# Designing a minibinder for a DUF3572 protein

How do you grip a surface built largely from alanine and leucine? Such side chains offer no hydrogen bonds, so a binder must match their shape while accommodating the glutamates and arginine nearby. That is the problem posed by this helical site on a DUF3572 domain-containing protein from Alphaproteobacteria.

Target sequence: MRQSKPSAQAETIALNLLEYIASDGDRLAAFLGTTGFAAGDLRAAAGNPEFLAGVMDYAFGNEPLLVDYASSFRITPEELARAHHQLCGGTM

Starting binder, 93 residues: QARRRRRAPARFAEIFRRALRRLARRFEGSGGLSEEDEREIRRFKVLLYILLQMLEMAQARGEAEEAIELQAEIEEFLEPFFRFLRRRIRRAQ

Structure prediction before any mutation:
Amino acid sequence: MRQSKPSAQAETIALNLLEYIASDGDRLAAFLGTTGFAAGDLRAAAGNPEFLAGVMDYAFGNEPLLVDYASSFRITPEELARAHHQLCGGTM
Amino acid sequence: QARRRRRAPARFAEIFRRALRRLARRFEGSGGLSEEDEREIRRFKVLLYILLQMLEMAQARGEAEEAIELQAEIEEFLEPFFRFLRRRIRRAQ
Repeated sequence: MRQSKPSAQAETIALNLLEYIASDGDRLAAFLGTTGFAAGDLRAAAGNPEFLAGVMDYAFGNEPLLVDYASSFRITPEELARAHHQLCGGTM
Repeated sequence: QARRRRRAPARFAEIFRRALRRLARRFEGSGGLSEEDEREIRRFKVLLYILLQMLEMAQARGEAEEAIELQAEIEEFLEPFFRFLRRRIRRAQ
């Protein structure tokens, strides 16, 4: 109840990451190929905040991507971990 | 469905941008959108961008059936976006 939704910062970090993935064709192709997301999954994601948790999960399993993203946006490892934790509802 | 003419991703992007401009205009007198609304709009924008990139990739590969399916998915994606906008516009009135 205290944290019924992720913080604004956590959502912003995840949305920036998703946009970073999507901005490069190779990154996007790897994302789609690894996660298996189809267009219908993405359409449903528009109303589902849990999708951003999945994006963060993908990045945490892809350290080169996570490091490059963090460097580009000046995000500390602690901020990334906190954002990931909050998006997963503190159940990680 | 074997359509000779491909549908340009830019057309969907224009529809989306036009809807956002109408929303912004209606909220100027009401103090603007909340931060949560802005994040929701951002989420729609990023997801639409990904769908458009998937469509471009399918078109570039000549995968006509996939491209037709993606166009249909994008049209259905815009439904919840327009619903979201209508709810906010009603609140501004």

Nothing here was measured: all structures and effects on binding are computed. Each candidate adds mutations to the template, the best binder so far, and is compared with it. Its mutations come in pairs, so their separate effects are uncertain.

## R43E and L51V

Binder Arg43 touches target Leu15 and Pro49, while binder Leu51 touches target Ala39 and Leu42. Should we expect this candidate to bind worse than the template?

Result: Yes, it is predicted to bind worse. Glu43 meets target Leu15 and Ala46 and hydrogen-bonds to the Gly47 backbone. Val51 no longer reaches target Ala39, and that thinner packing may contribute.

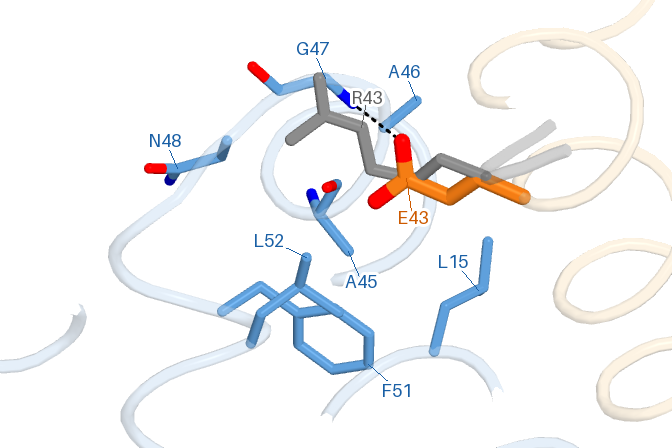
R43E near target Leu15, Ala46 and Gly47, with the old side chain gray, the new one orange and target residues blue. Each close-up shows one of several predicted models, with close polar atoms joined by dashes; the text goes by what most predictions agree on, which may be fewer bonds.

## L47M and Q53K

Binder Leu47 sits against target Ala45, Ala46 and Phe51, and Gln53 against target Leu28. What is your prediction: tighter, looser or the same?

Result: About the same in the model, so the template stays. Met47 adds target Leu18 and Lys53 retains Leu28, but binder Arg39 loses its salt bridge to target Glu11. Gains and losses may cancel.

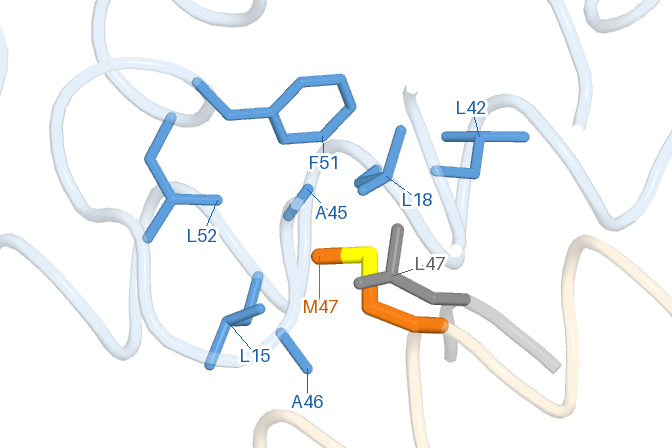
L47M among target Leu18, Ala45, Ala46 and Phe51.

## E36R and M54F

Binder Glu36 has no lasting contact, while Met54 lies on target Leu32 and Ala39. Does this candidate gain or lose predicted affinity?

Result: It loses predicted affinity. Arg36 finds no partner. Phe54 adds target Leu28 and Leu42, yet binder Glu73 loses target Ala39 and Arg43. The rigid ring may disturb the neighboring fit.

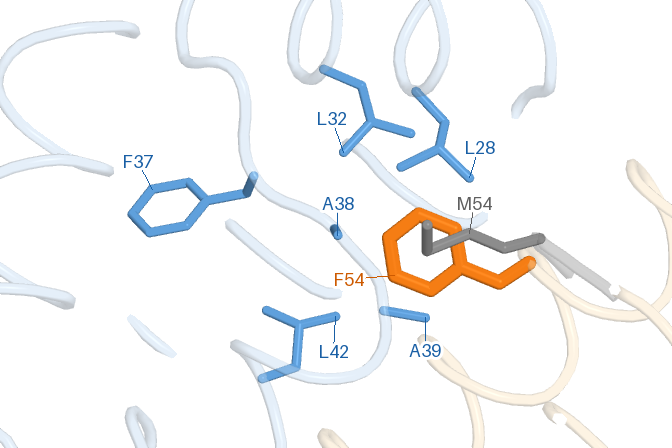
M54F beside target Leu28, Leu32, Ala39 and Leu42.

## F44L and M54H

Binder Phe44 covers target Ala46, and Met54 again starts on target Leu32 and Ala39. What happens to modelled binding?

Result: It falls sharply. The complex is too uncertain to assign contacts. Polar histidine may suit this nonpolar patch poorly, though the loss of Phe44 could also matter.

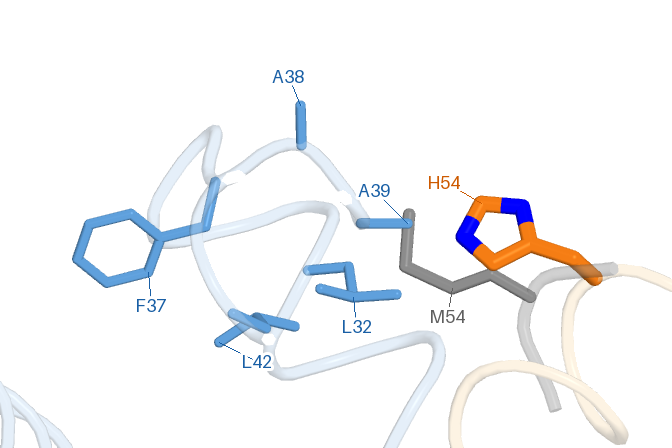
M54H near target Leu32, Ala39 and Leu42.

## E40Q and E76L

Binder Glu40 grazes target Ala46, and Glu76 forms a salt bridge with target Arg43. Would you expect these mutations to make a weaker binder?

Result: The prediction is stronger binding, and this becomes the template. Gln40 hydrogen-bonds to the backbone of target Ala46, and Leu76 rests against target Arg43. Glutamine can donate a hydrogen bond where glutamate cannot, and leucine may suit the hydrocarbon stem of arginine.

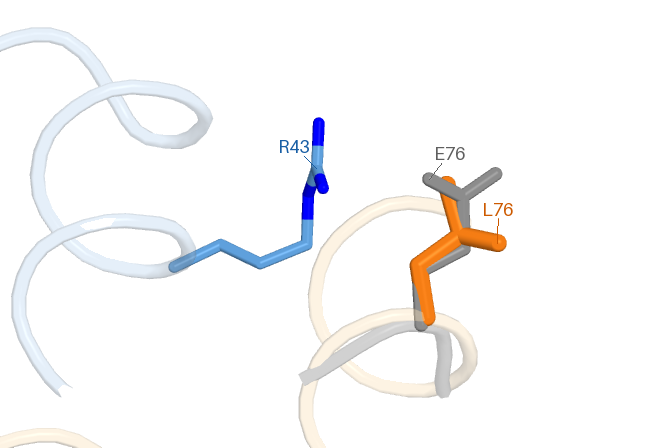
E76L beside target Arg43.

## E73N and P80E

Binder Glu73 touches target Ala39 and pairs with the charge of target Arg43. Pro80 has no steady partner. Should this candidate bind worse in the model?

Result: No, it should bind better, and both mutations carry forward. Asn73 touches both target residues and hydrogen-bonds to Arg43, while binder Leu70 gains target Ala39. Glu80 makes no steady contact, but removing a proline may stabilize helix 4.

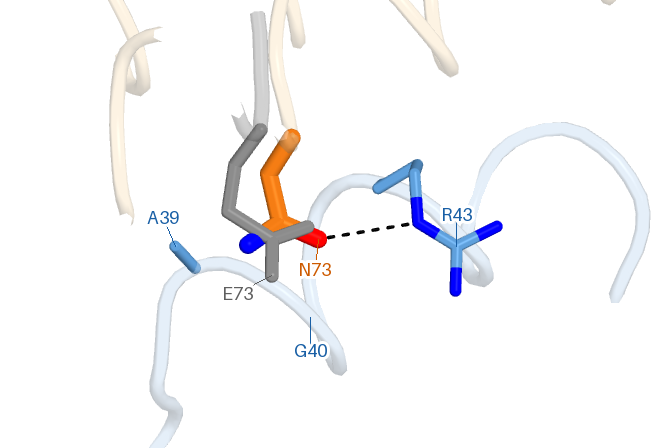
E73N near target Ala39, Gly40 and Arg43.

## Q40I and N73W

Binder Gln40 hydrogen-bonds to the backbone of target Ala46, and Asn73 to target Arg43. Is the predicted verdict tighter, looser or the same?

Result: Much looser, by prediction. Ile40 loses steady contact, and Trp73 spreads over target Ala39, Gly40 and Arg43 without a hydrogen bond. Binder Arg43 also loses bonds to the target backbone. Extra bulk apparently cannot replace these polar links.

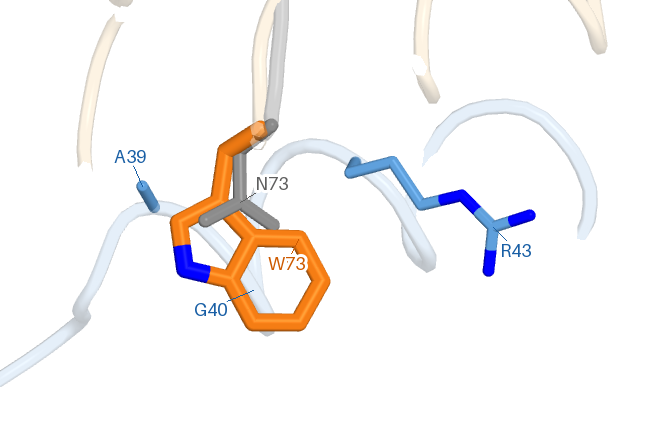
N73W against target Ala39, Gly40 and Arg43.

## L76M and F77V

Binder Leu76 and Phe77 both lean on target Arg43. Is affinity expected to rise or fall?

Result: Predicted affinity falls steeply. Both replacements still touch that arginine, but binder Arg43 loses hydrogen bonds to the target backbone and takes over target Glu11 from binder Arg39. Removing the aromatic ring may shift how the helices sit.

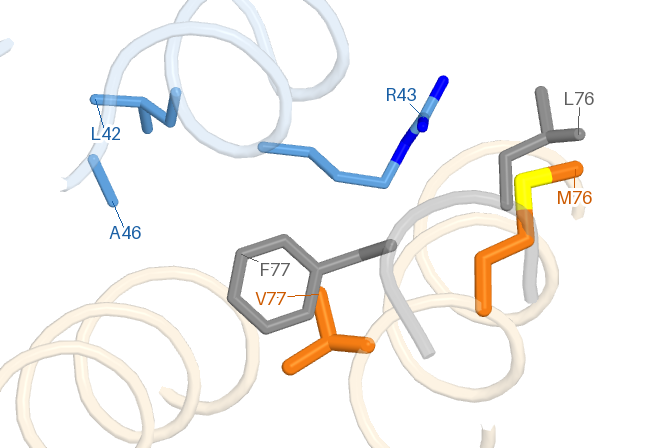
L76M and F77V near target Leu42, Arg43 and Ala46.

## I50V and E56Q

Binder Ile50 meets target Leu18, Ala22 and Leu28, while Glu56 has no regular contact. What happens to binding in the model?

Result: It likely goes up, giving a new template. Val50 trades target Leu28 for Leu42, and Gln56 stays off the interface. Binder Tyr49 gains target Glu19 and Ser23, and binder Arg43 forms a salt bridge with target Glu11. The smaller valine may let helix 3 settle better.

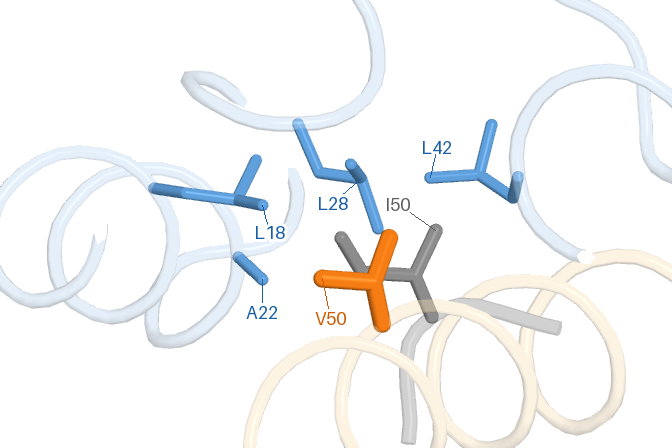
I50V among target Leu18, Ala22, Leu28 and Leu42.

## Q53K and L85I

Binder Gln53 now touches target Ala22, and Leu85 has no steady target contact. Do these mutations weaken predicted binding?

Result: Predicted binding is roughly equivalent, and neither is kept. Lys53 only brushes target Ala22 and Leu28, and Ile85 finds no partner, suggesting that little is at stake.

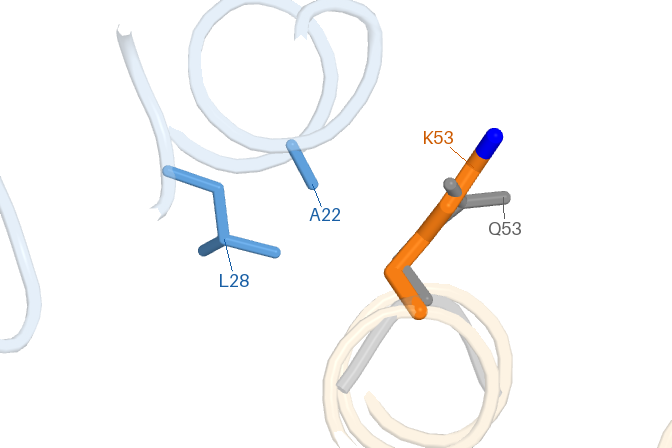
Q53K near target Ala22 and Leu28.

## K45R and Q53K

Binder Lys45 has no lasting partner, and Gln53 rests on target Ala22. Should we expect worse binding than the template's?

Result: No, it should be about the same, so the template stands. Lys53 keeps its contact, and Arg45 forms a salt bridge with target Glu19. Water competes for exposed charges, which may limit the benefit.

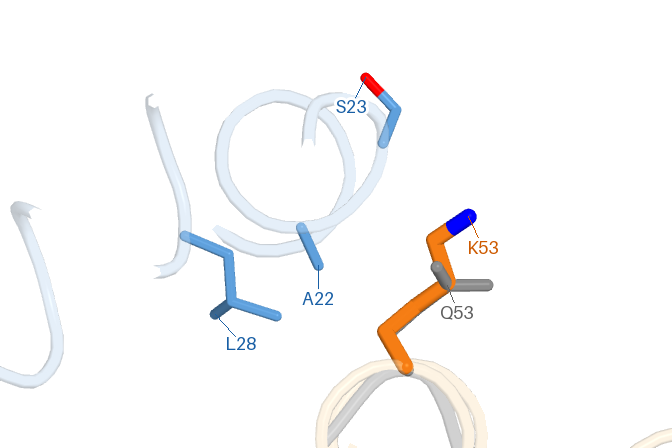
Q53K beside target Ala22, Ser23 and Leu28.

## D37T and R42E

Binder Asp37 makes no steady contact. Binder Arg42 hydrogen-bonds to target Asn16 and forms a salt bridge with Glu19. Will the model say tighter, looser or the same?

Result: About the same in predicted binding, and the template is retained. Thr37 stays unpartnered, while Glu42 gives up both polar links and touches target Leu15. Those links seem dispensable.

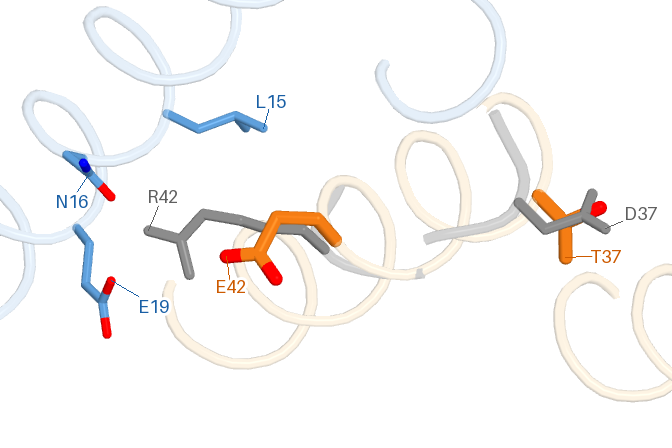
R42E and D37T with target Leu15, Asn16 and Glu19.

## L76E and F77A

Binder Leu76 and Phe77 lie against target Arg43. Is predicted affinity gained or lost?

Result: Predicted affinity is lost. Both replacements touch the arginine, but Glu76 forms no salt bridge, and binder Phe44, Val46 and Leu47 each lose a contact. Phe77 may support the wider fit, though size alone cannot explain why the valine candidate suffered more.

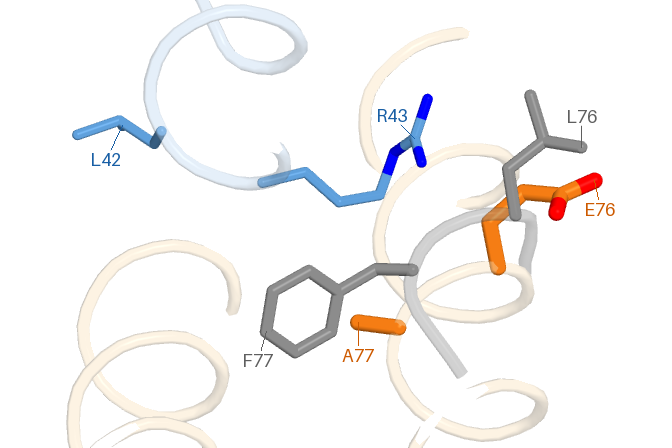
L76E and F77A near target Leu42 and Arg43.

## Q53D and M54V

Binder Gln53 touches target Ala22, and Met54 now spans target Leu32 and Leu42. What becomes of predicted binding?

Result: It likely drops a long way. Asp53 barely reaches the target, Val54 trades target Leu42 for Leu28, and binder Tyr49 loses its contacts. Valine may lack methionine's reach and flexibility, and aspartate may be unwelcome beside nonpolar residues.

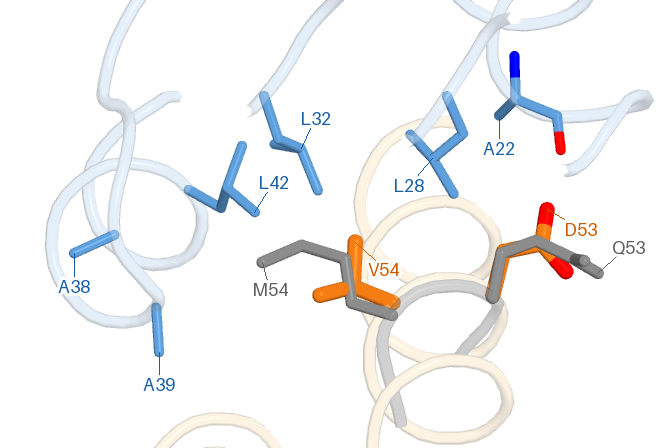
Q53D and M54V near target Ala22, Leu28, Leu32 and Leu42.

## R43V and L70I

Binder Arg43 touches target Leu15 and forms a salt bridge with Glu11. Binder Leu70 touches target Ala39. Might this be a weaker binder in the model?

Result: It is predicted to be about equivalent, so the template stays. Val43 keeps target Leu15 and Ile70 keeps Ala39. Preserving that packing seems enough without the salt bridge.

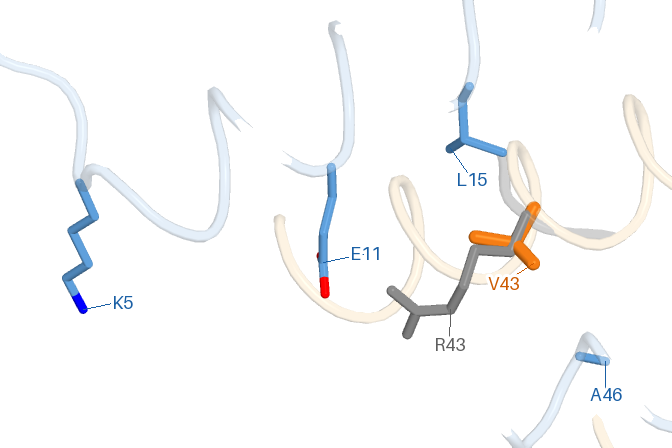
R43V near target Glu11 and Leu15.

## R43I and Y49I

Binder Arg43 again starts on target Glu11 and Leu15, while Tyr49 covers target Glu19, Ala22 and Ser23. Should this candidate be expected to bind worse?

Result: Yes, predicted binding is worse. Ile43 touches target Leu15 and Ala46, and Ile49 reaches only Glu19. Since valine was tolerated at 43, losing the broad tyrosine ring is the likelier cause.

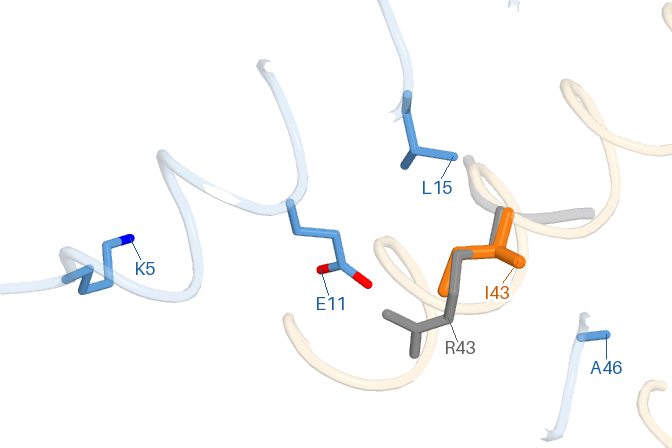
R43I near target Glu11, Leu15 and Ala46.

## What this target wants

The best design carries E40Q, I50V, E56Q, E73N, E76L and P80E. It is predicted to bind far better than the start, with a confidently modelled interface.

Final binder: QARRRRRAPARFAEIFRRALRRLARRFEGSGGLSEEDERQIRRFKVLLYVLLQMLQMAQARGEAEEAIELQANIELFLEEFFRFLRRRIRRAQ

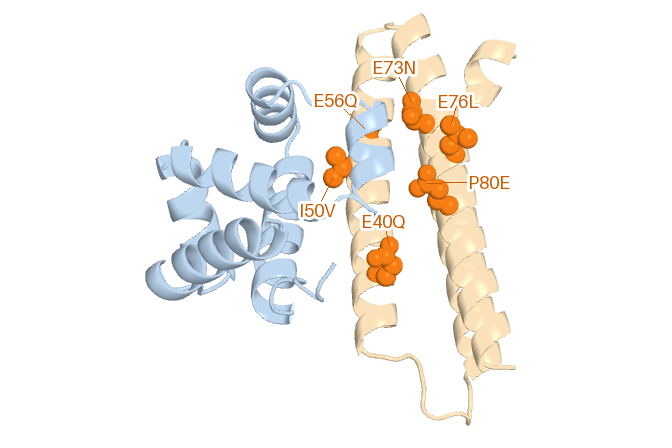
The final complex, with the target pale blue, the binder pale orange and the mutated side chains as orange spheres.

The predictions favor a closely fitted nonpolar face on binder helix 3. Phe44, Val46, Leu47, Val50, Leu51 and Met54 cover the target's alanines, leucines and Phe51, with Tyr49 along the edge. Position 50 appears to suit a small side chain and 54 a long, flexible one, while 47 tolerates methionine.

Around target Arg43, the predictions favor neutral, hydrogen-bonding Asn73 with nonpolar Leu76 and aromatic Phe77 on binder helix 4. Gln40 is the favored neighbor for the target's Ala46 backbone. Salt bridges from binder positions 42, 43 and 45 appear optional.

The changes to avoid, each judged only within a pair, are replacing Met54, shrinking Phe77, removing the Tyr49 ring, and putting bulky nonpolar residues at 40 and 73.